The binder covered a largely hydrophobic surface of a STAS/SEC14 domain-containing protein from Cytophagales, formed by strands and the helices and loops around them and bordered by polar side chains. All structures and binding effects described here were predicted rather than measured, and may be mistaken.

Target sequence: MEYVYKNKFLQVTYDADRKLMINTWLPECKYMTDTDYKAQMMEYAERVEKYRPDVSMADAINFLYTITPEIQDWTNSEFMPRFIGAGVKKQAFLVSKDLFSQVSVEQTMNEEQNIKAFQFRYFKSREEALGWLTNS

Starting binder sequence: MSKNLTPKELLEEFKEMKRIVEGAKKYAETGSPGAPYSILALLGVLRLAREYGEKYLKLIREIFKEKGLTPKELREKLEAYIDKAIEELEKEV

Computed backbone of the complex, before any changes:
Amino acid sequence: MEYVYKNKFLQVTYDADRKLMINTWLPECKYMTDTDYKAQMMEYAERVEKYRPDVSMADAINFLYTITPEIQDWTNSEFMPRFIGAGVKKQAFLVSKDLFSQVSVEQTMNEEQNIKAFQFRYFKSREEALGWLTNS
Amino acid sequence: MSKNLTPKELLEEFKEMKRIVEGAKKYAETGSPGAPYSILALLGVLRLAREYGEKYLKLIREIFKEKGLTPKELREKLEAYIDKAIEELEKEV
């Protein structure tokens, strides 16, 4: 596993054996502007396109930035097409127990004739997230 | 350490929470590419609710603690409560 991007807001590591890319949000991300957030997401998209991982984890335990509706629109139009287009099949979100103790979420995006299946899921345990990501 | 908000300030926070929930519904319910981040956006509502110690915000925290909610049920409960809180707060400003 190696760092492929690293700054005060976000660290990205790639594990070639598992074809797993992890983006890890740092506490300083609380102070990101929307421009900062977009920059981090674009850096992640570039690494996803370069390394083409099968699976991705967002370690969002320290993700203290608030995603506004405008950022949701941007993520949908500018980030997600690159992320899915690079071939990522599963995305785990690791979240703090303190923030999200009882909600279990599993969602498969509906497959259209020209859209490939993509799954995402939330976890409160890194071990469970890794198990799900590596289970074919 | 809770912040104290005036009724007007609290109303503006609830209006922002409403916008966040509406955005999350838009992407989750239409099956759009942005749907994976809709739950992460909803955690922003919880973070805002924890930042302020107001009793109105305690009920939001309790909704996030409920067992067995689907993502759709979570959004619906948040929306219903946020709408009610806005309605009540508008009478105070």

The binder's second helix laid Pro36, Tyr37, Ile39 and Leu40 against nonpolar target residues, including Phe93 and Tyr122. Its first helix met the polar edge at target Glu70, Gln72, Asp73 and Asn76. Each candidate carried mutations in the binder and was compared with the working design, the best obtained up to that point.

Y37E+I39M was strongly disfavored by the calculation. Binder Tyr37 had lain among target Met41, Thr75, Phe79, Met80 and Phe93, and Ile39 against target Tyr122. The candidate could not be placed reliably. Burying a carboxylate in that greasy pocket was a likely cause, although Met39 may have contributed.

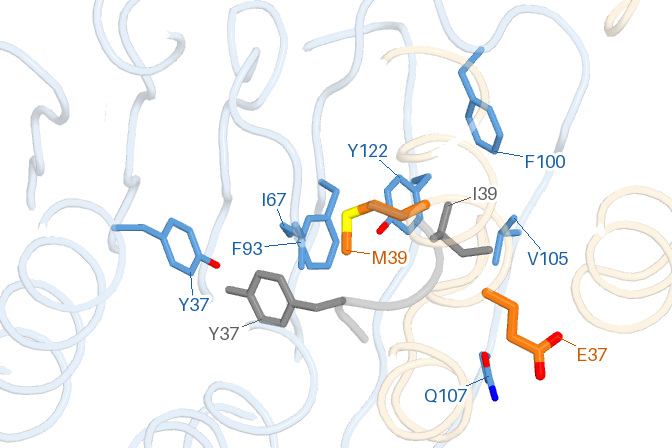
Y37E+I39M overlaid on the earlier pose near target Ile67, Phe93 and Tyr122, with old side chains gray, new ones orange and target residues blue. Dashes in these pictures mark polar contacts in a single prediction; some don't hold up in repeat predictions, and the text doesn't count them.

With P36K, the modelled interface deteriorated severely. Pro36 had nestled against target Met80, Phe93, Phe118 and Phe120, its backbone hydrogen-bonded to Tyr122. Lysine yielded no dependable complex, presumably because a long, charged chain suited this aromatic site poorly.

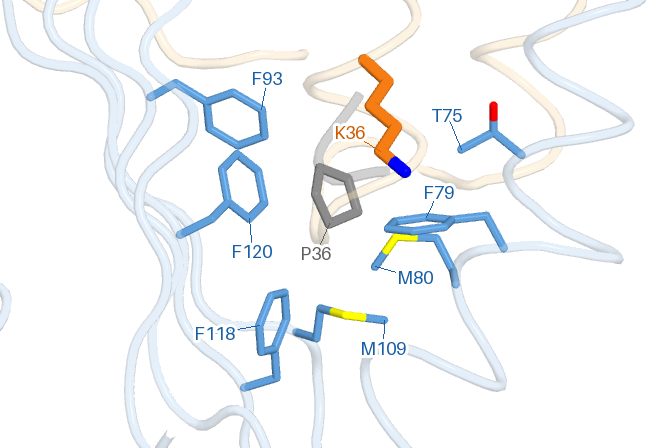
P36K overlaid on the earlier pose near target Met80, Phe93, Phe118 and Phe120.

The calculation also weighed heavily against I20S+Y37K+A41L. Ile20 had only grazed the target, whereas Ala41 sat against target Ile67 and Gln72. No trustworthy pose emerged. A charge had again replaced binder Tyr37, but crowding by Leu41 was another possible explanation.

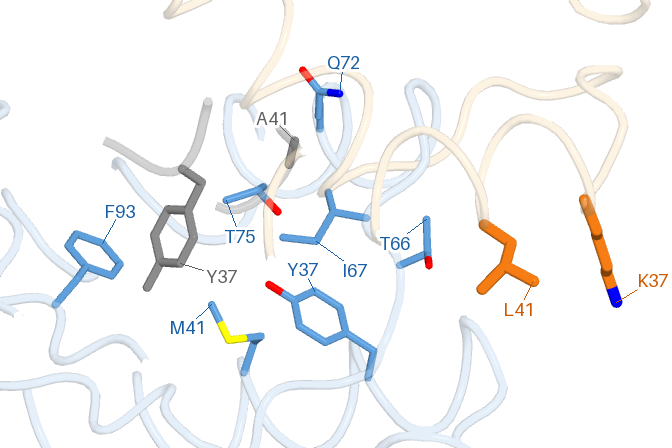
Y37K and A41L overlaid on the earlier pose near target Met41, Ile67, Gln72 and Phe93.

Y27L+E66Q was disfavored. Leu27 kept the tyrosine's contacts with target Gln72 and Asn76 but, lacking a hydroxyl, gave up the hydrogen bond to Asp73. In a binder loop, Gln66 formed a backbone hydrogen bond to target Gln102, which Glu66 had only brushed. That gain apparently did not offset the losses, which included the bond from binder Ser32 to target Asn76.

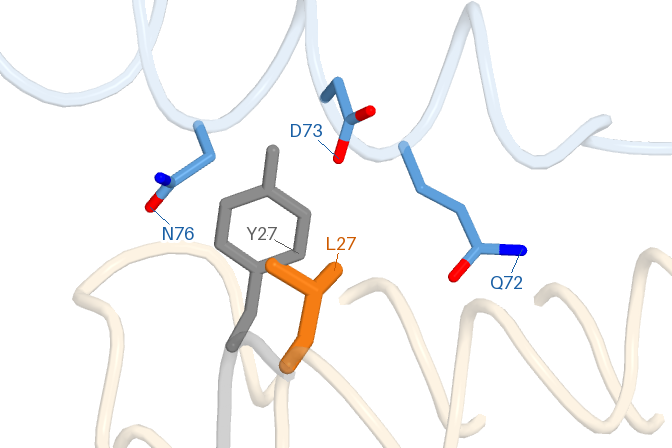
Y27L beside target Gln72, Asp73 and Asn76.

Y27K left the modelled interface about as good as before. Lys27 replaced the tyrosine's hydrogen bond to target Asp73 with a salt bridge, while binder Lys26 lost its own bridge to that residue. One lysine seemed merely to relieve the other, and the starting sequence remained the working design.

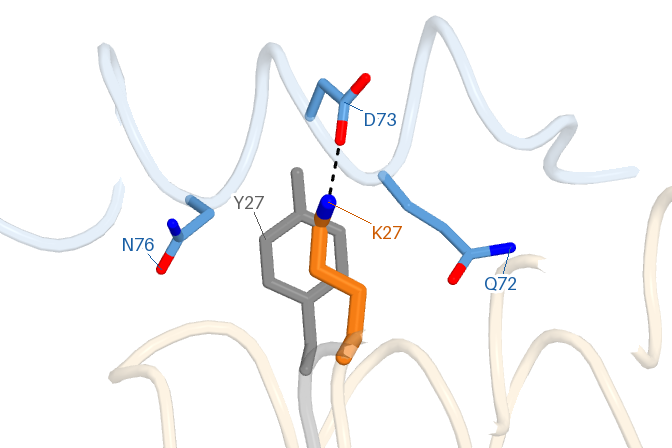
Y27K beside target Gln72, Asp73 and Asn76.

The modelled interface deteriorated with P33Y+P36V+I39S. Tyr33 still met target Met80, and Ser39 hydrogen-bonded to target Tyr122. Val36, however, retained only target Phe93 and Phe120, losing proline's other contacts and its backbone bond. Poorer filling of this site may have mattered, though no mutation was isolated.

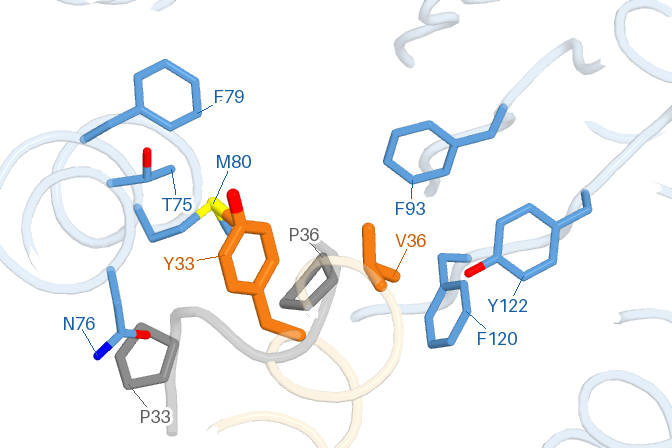
P33Y and P36V near target Met80, Phe93, Phe120 and Tyr122.

S38G was favored by the calculation and entered the working design. Ser38, in the second helix, had made no lasting target contact, and glycine only skimmed target Gln72. Elsewhere, binder Pro33, Ile39 and Leu74 gained contacts with target Ile84, Phe120 and Val103, respectively, although two hydrogen bonds were lost. Removing the side chain perhaps let the binder settle more closely.

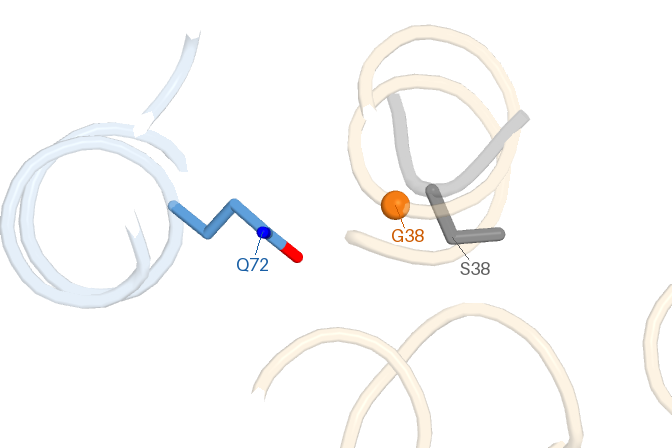
S38G beside target Gln72.

L40I+T70S was disfavored. Ile40 preserved leucine's contacts with target Phe63 and Ile67 and added Phe93 and Tyr122, while neither residue at binder position 70 engaged the target consistently. The contacts did not explain the result, though β-branched isoleucine generally suits a helix less well than leucine.

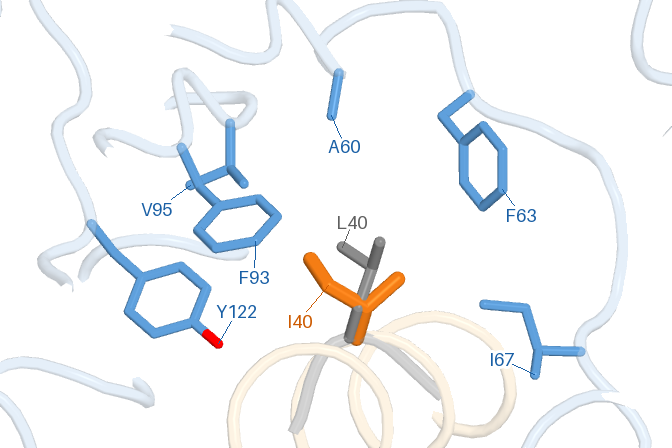
L40I among target Phe63, Ile67, Phe93 and Tyr122.

For Y27F+L43H, the deterioration was large, and the model found no credible arrangement. Phenylalanine removed the hydroxyl that had bonded to target Asp73, while histidine put a polar ring where Leu43 had touched target Leu99, Val103 and Tyr122. Since other replacements of Tyr27 had preserved a pose, His43 was the likelier cause.

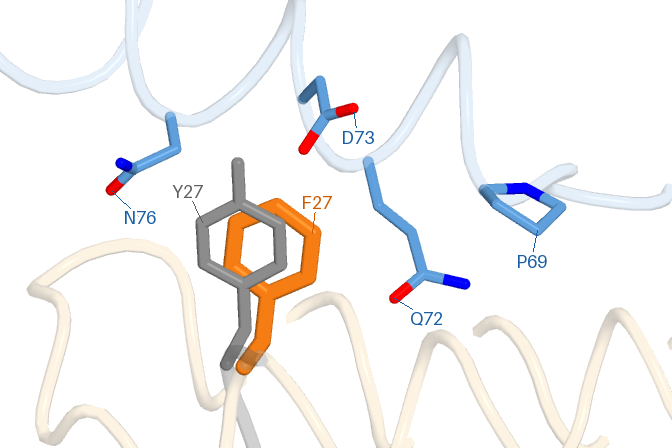
Y27F beside target Pro69, Gln72, Asp73 and Asn76.

Y27L+I63F+E66Q improved the modelled interface and was carried forward. Leu27 again rested on target Gln72 and Asn76 without bonding to Asp73. Binder position 63 made no persistent contact before or after, and Gln66, like the glutamate, only brushed target Gln102. Binder Ile20 gained a backbone hydrogen bond to target Gln72, and Thr70 and Pro71 reached target Gln107 and Val103. Y27L+E66Q had been disfavored earlier, so its effect appeared to depend on Gly38, the new phenylalanine, or both.

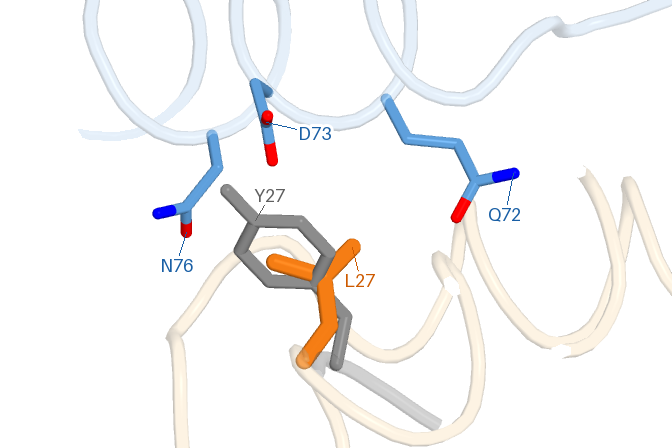
Y27L with target Gln72, Asp73 and Asn76.

A41W+L46F was strongly disfavored. Trp41 added target Ile67 to alanine's contact with Gln72, but Phe46 lost leucine's hold on target Leu99 and Gln102. The binder shifted, breaking its salt bridges to target Glu70 and Asp73 and a backbone bond to Gln72. The bulky rings plausibly wedged the surfaces apart.

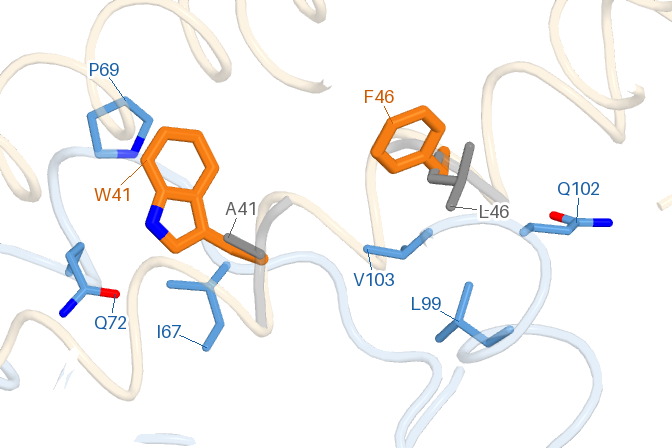
A41W+L46F near target Ile67, Gln72, Leu99 and Gln102.

The modelled interface deteriorated sharply with A24I+G31L+P71Y, which gave no reliable complex. Ala24 had made a backbone hydrogen bond to target Gln72, Gly31 had skirted target Asn114 and Ile115, and Pro71 had leaned on target Val103 and Thr108. All three replacements were larger, suggesting crowding without locating it.

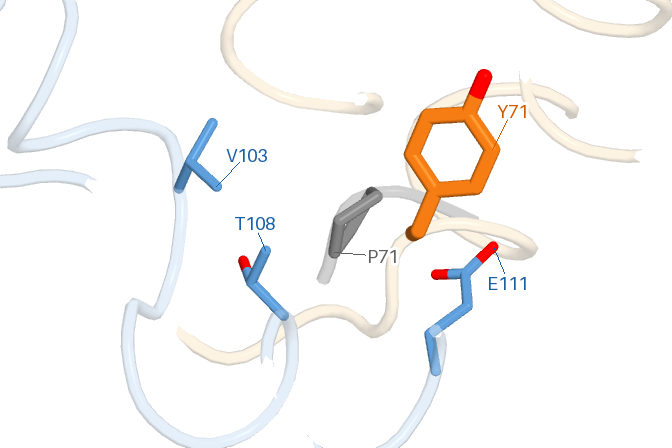
P71Y overlaid on the earlier pose near target Val103, Thr108 and Glu111.

The calculation favored I60N+F63I, which became part of the working design. Binder position 60 stayed clear of the target. The restored Ile63 made a backbone hydrogen bond to target Gln102 that the phenylalanine had lacked, and binder Gly68 paired its backbone with the same residue. Main-chain bonding suggested a better-seated loop, although the credit could not be divided between the mutations.

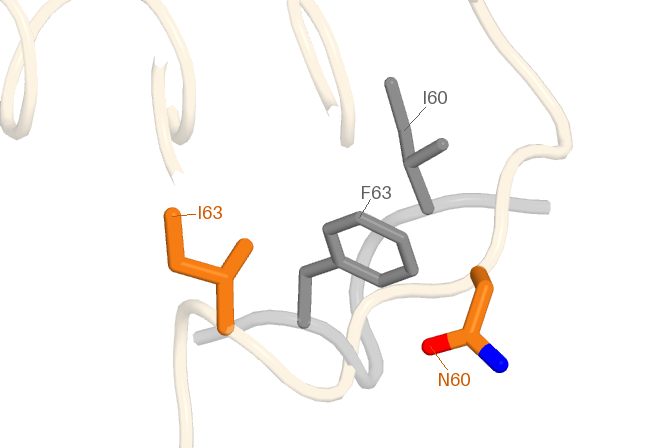
I60N+F63I, with no target residue near enough to be drawn.

S32T was disfavored by the calculation. Ser32 had only lightly touched target Asn76 and Gln113, whereas threonine pressed against Asn76 and hydrogen-bonded to it. Meanwhile, binder Lys26 lost its salt bridge to target Asp73, so the local gain may have come at the expense of the first helix.

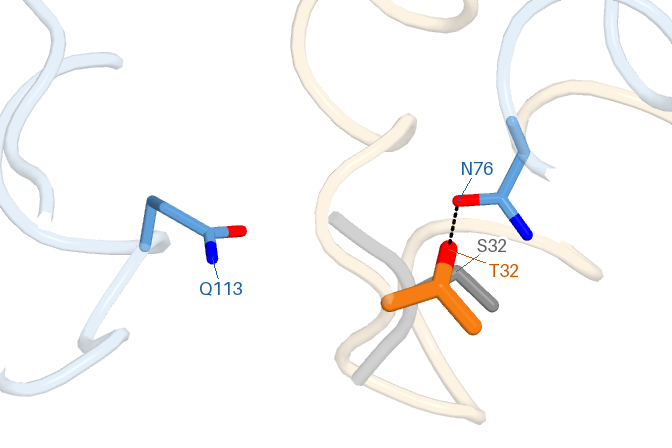
S32T beside target Asn76 and Gln113.

E16L+G34M+G38Y caused a large deterioration in the modelled interface. Leu16 firmed up a faint contact with target Thr68, Met34 exchanged glycine's backbone bond to target Asn76 for packing against Thr75 and Asn76, and Tyr38 found no stable partner. The first helix lost both backbone bonds to target Gln72 and its salt bridge to Asp73. Filling the two glycine positions probably hindered close approach.

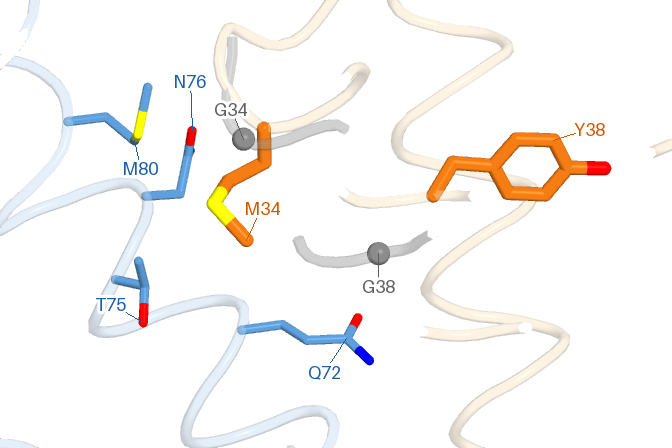
G34M and G38Y near target Gln72, Thr75, Asn76 and Met80.

L27Y+G53A+E88K was heavily disfavored. Tyr27 recovered the hydrogen bond to target Asp73 that leucine could not make, but binder Ile20 lost its bond to target Gln72, and Pro71 its contact with target Val103. Binder positions 53 and 88 had no regular target contact in either form. These changes did not readily explain so large a decline.

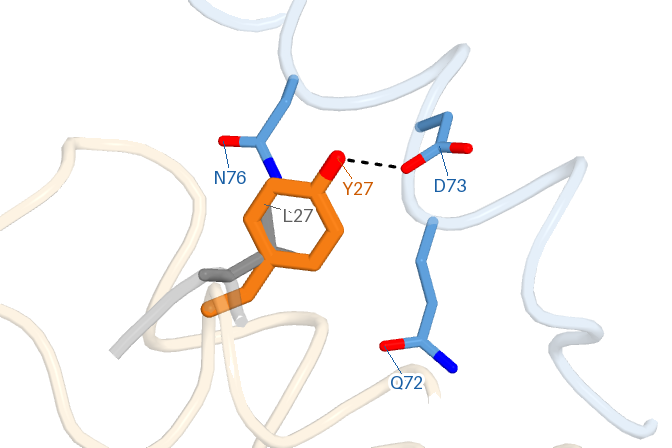
L27Y beside target Gln72, Asp73 and Asn76.

With G31Y+L74Q, the modelled interface deteriorated greatly and the binder's position became uncertain. Gly31 had made only glancing contact with target Glu112 and Gln113, as had Leu74 with target Val103. The loop may have needed glycine's flexibility, or polar Gln74 may have disturbed the binder's third helix.

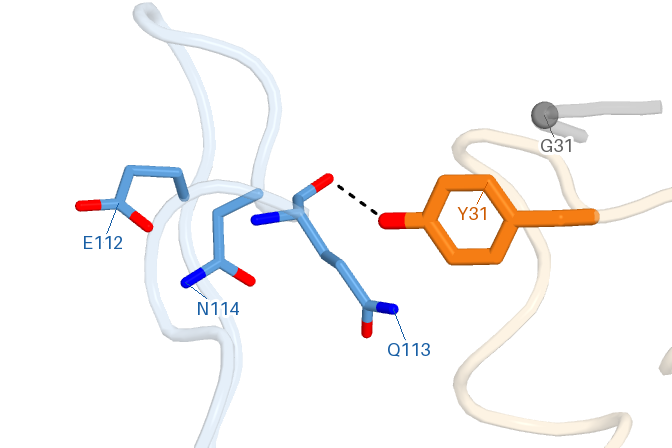
G31Y overlaid on the earlier pose near target Glu112, Gln113 and Asn114.

The best design overall carried Y27L+S38G+I60N+E66Q. The calculation favored it strongly over the start and modelled its interface with confidence.

Final binder sequence: MSKNLTPKELLEEFKEMKRIVEGAKKLAETGSPGAPYGILALLGVLRLAREYGEKYLKLNREIFKQKGLTPKELREKLEAYIDKAIEELEKEV

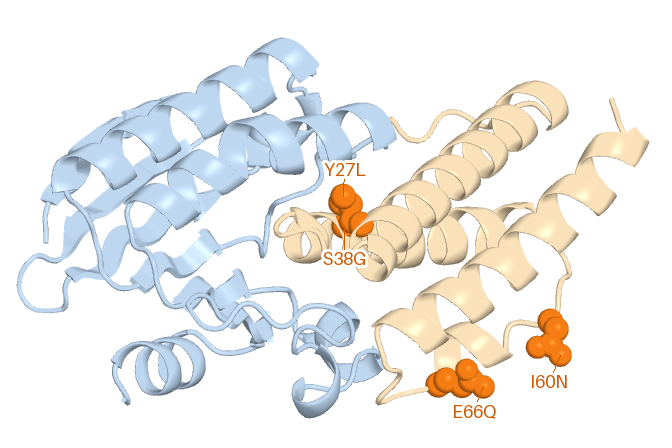
The final complex, with the target pale blue, the binder pale orange and side chains differing from the start shown as orange spheres.

Taken together, the predictions favored a nonpolar core on the binder's second helix: compact Pro36 against target Phe93 and Phe120, aromatic Tyr37 in the pocket lined by target Met41, Phe79 and Met80, and aliphatic residues at 39, 40, 43 and 46. Around this core, they favored binder Arg19, Lys26 and Arg50 opposite target Glu70, Asp73 and Asp98, backbone hydrogen bonds to target Gln72 and Asn76, and a binder loop pairing with the main chain of target Ser101, Gln102 and Ser104. Binder position 27 accepted tyrosine, lysine or leucine, depending on context.

The calculation preferred glycine to serine at binder position 38. It disfavored candidates that placed charge at 36 or 37, histidine at 43, or bulk at 24, 31, 34, 38 or 41, although most of that evidence came from combined mutations. An added local contact was repeatedly insufficient when the bonds along the target's polar edge were lost.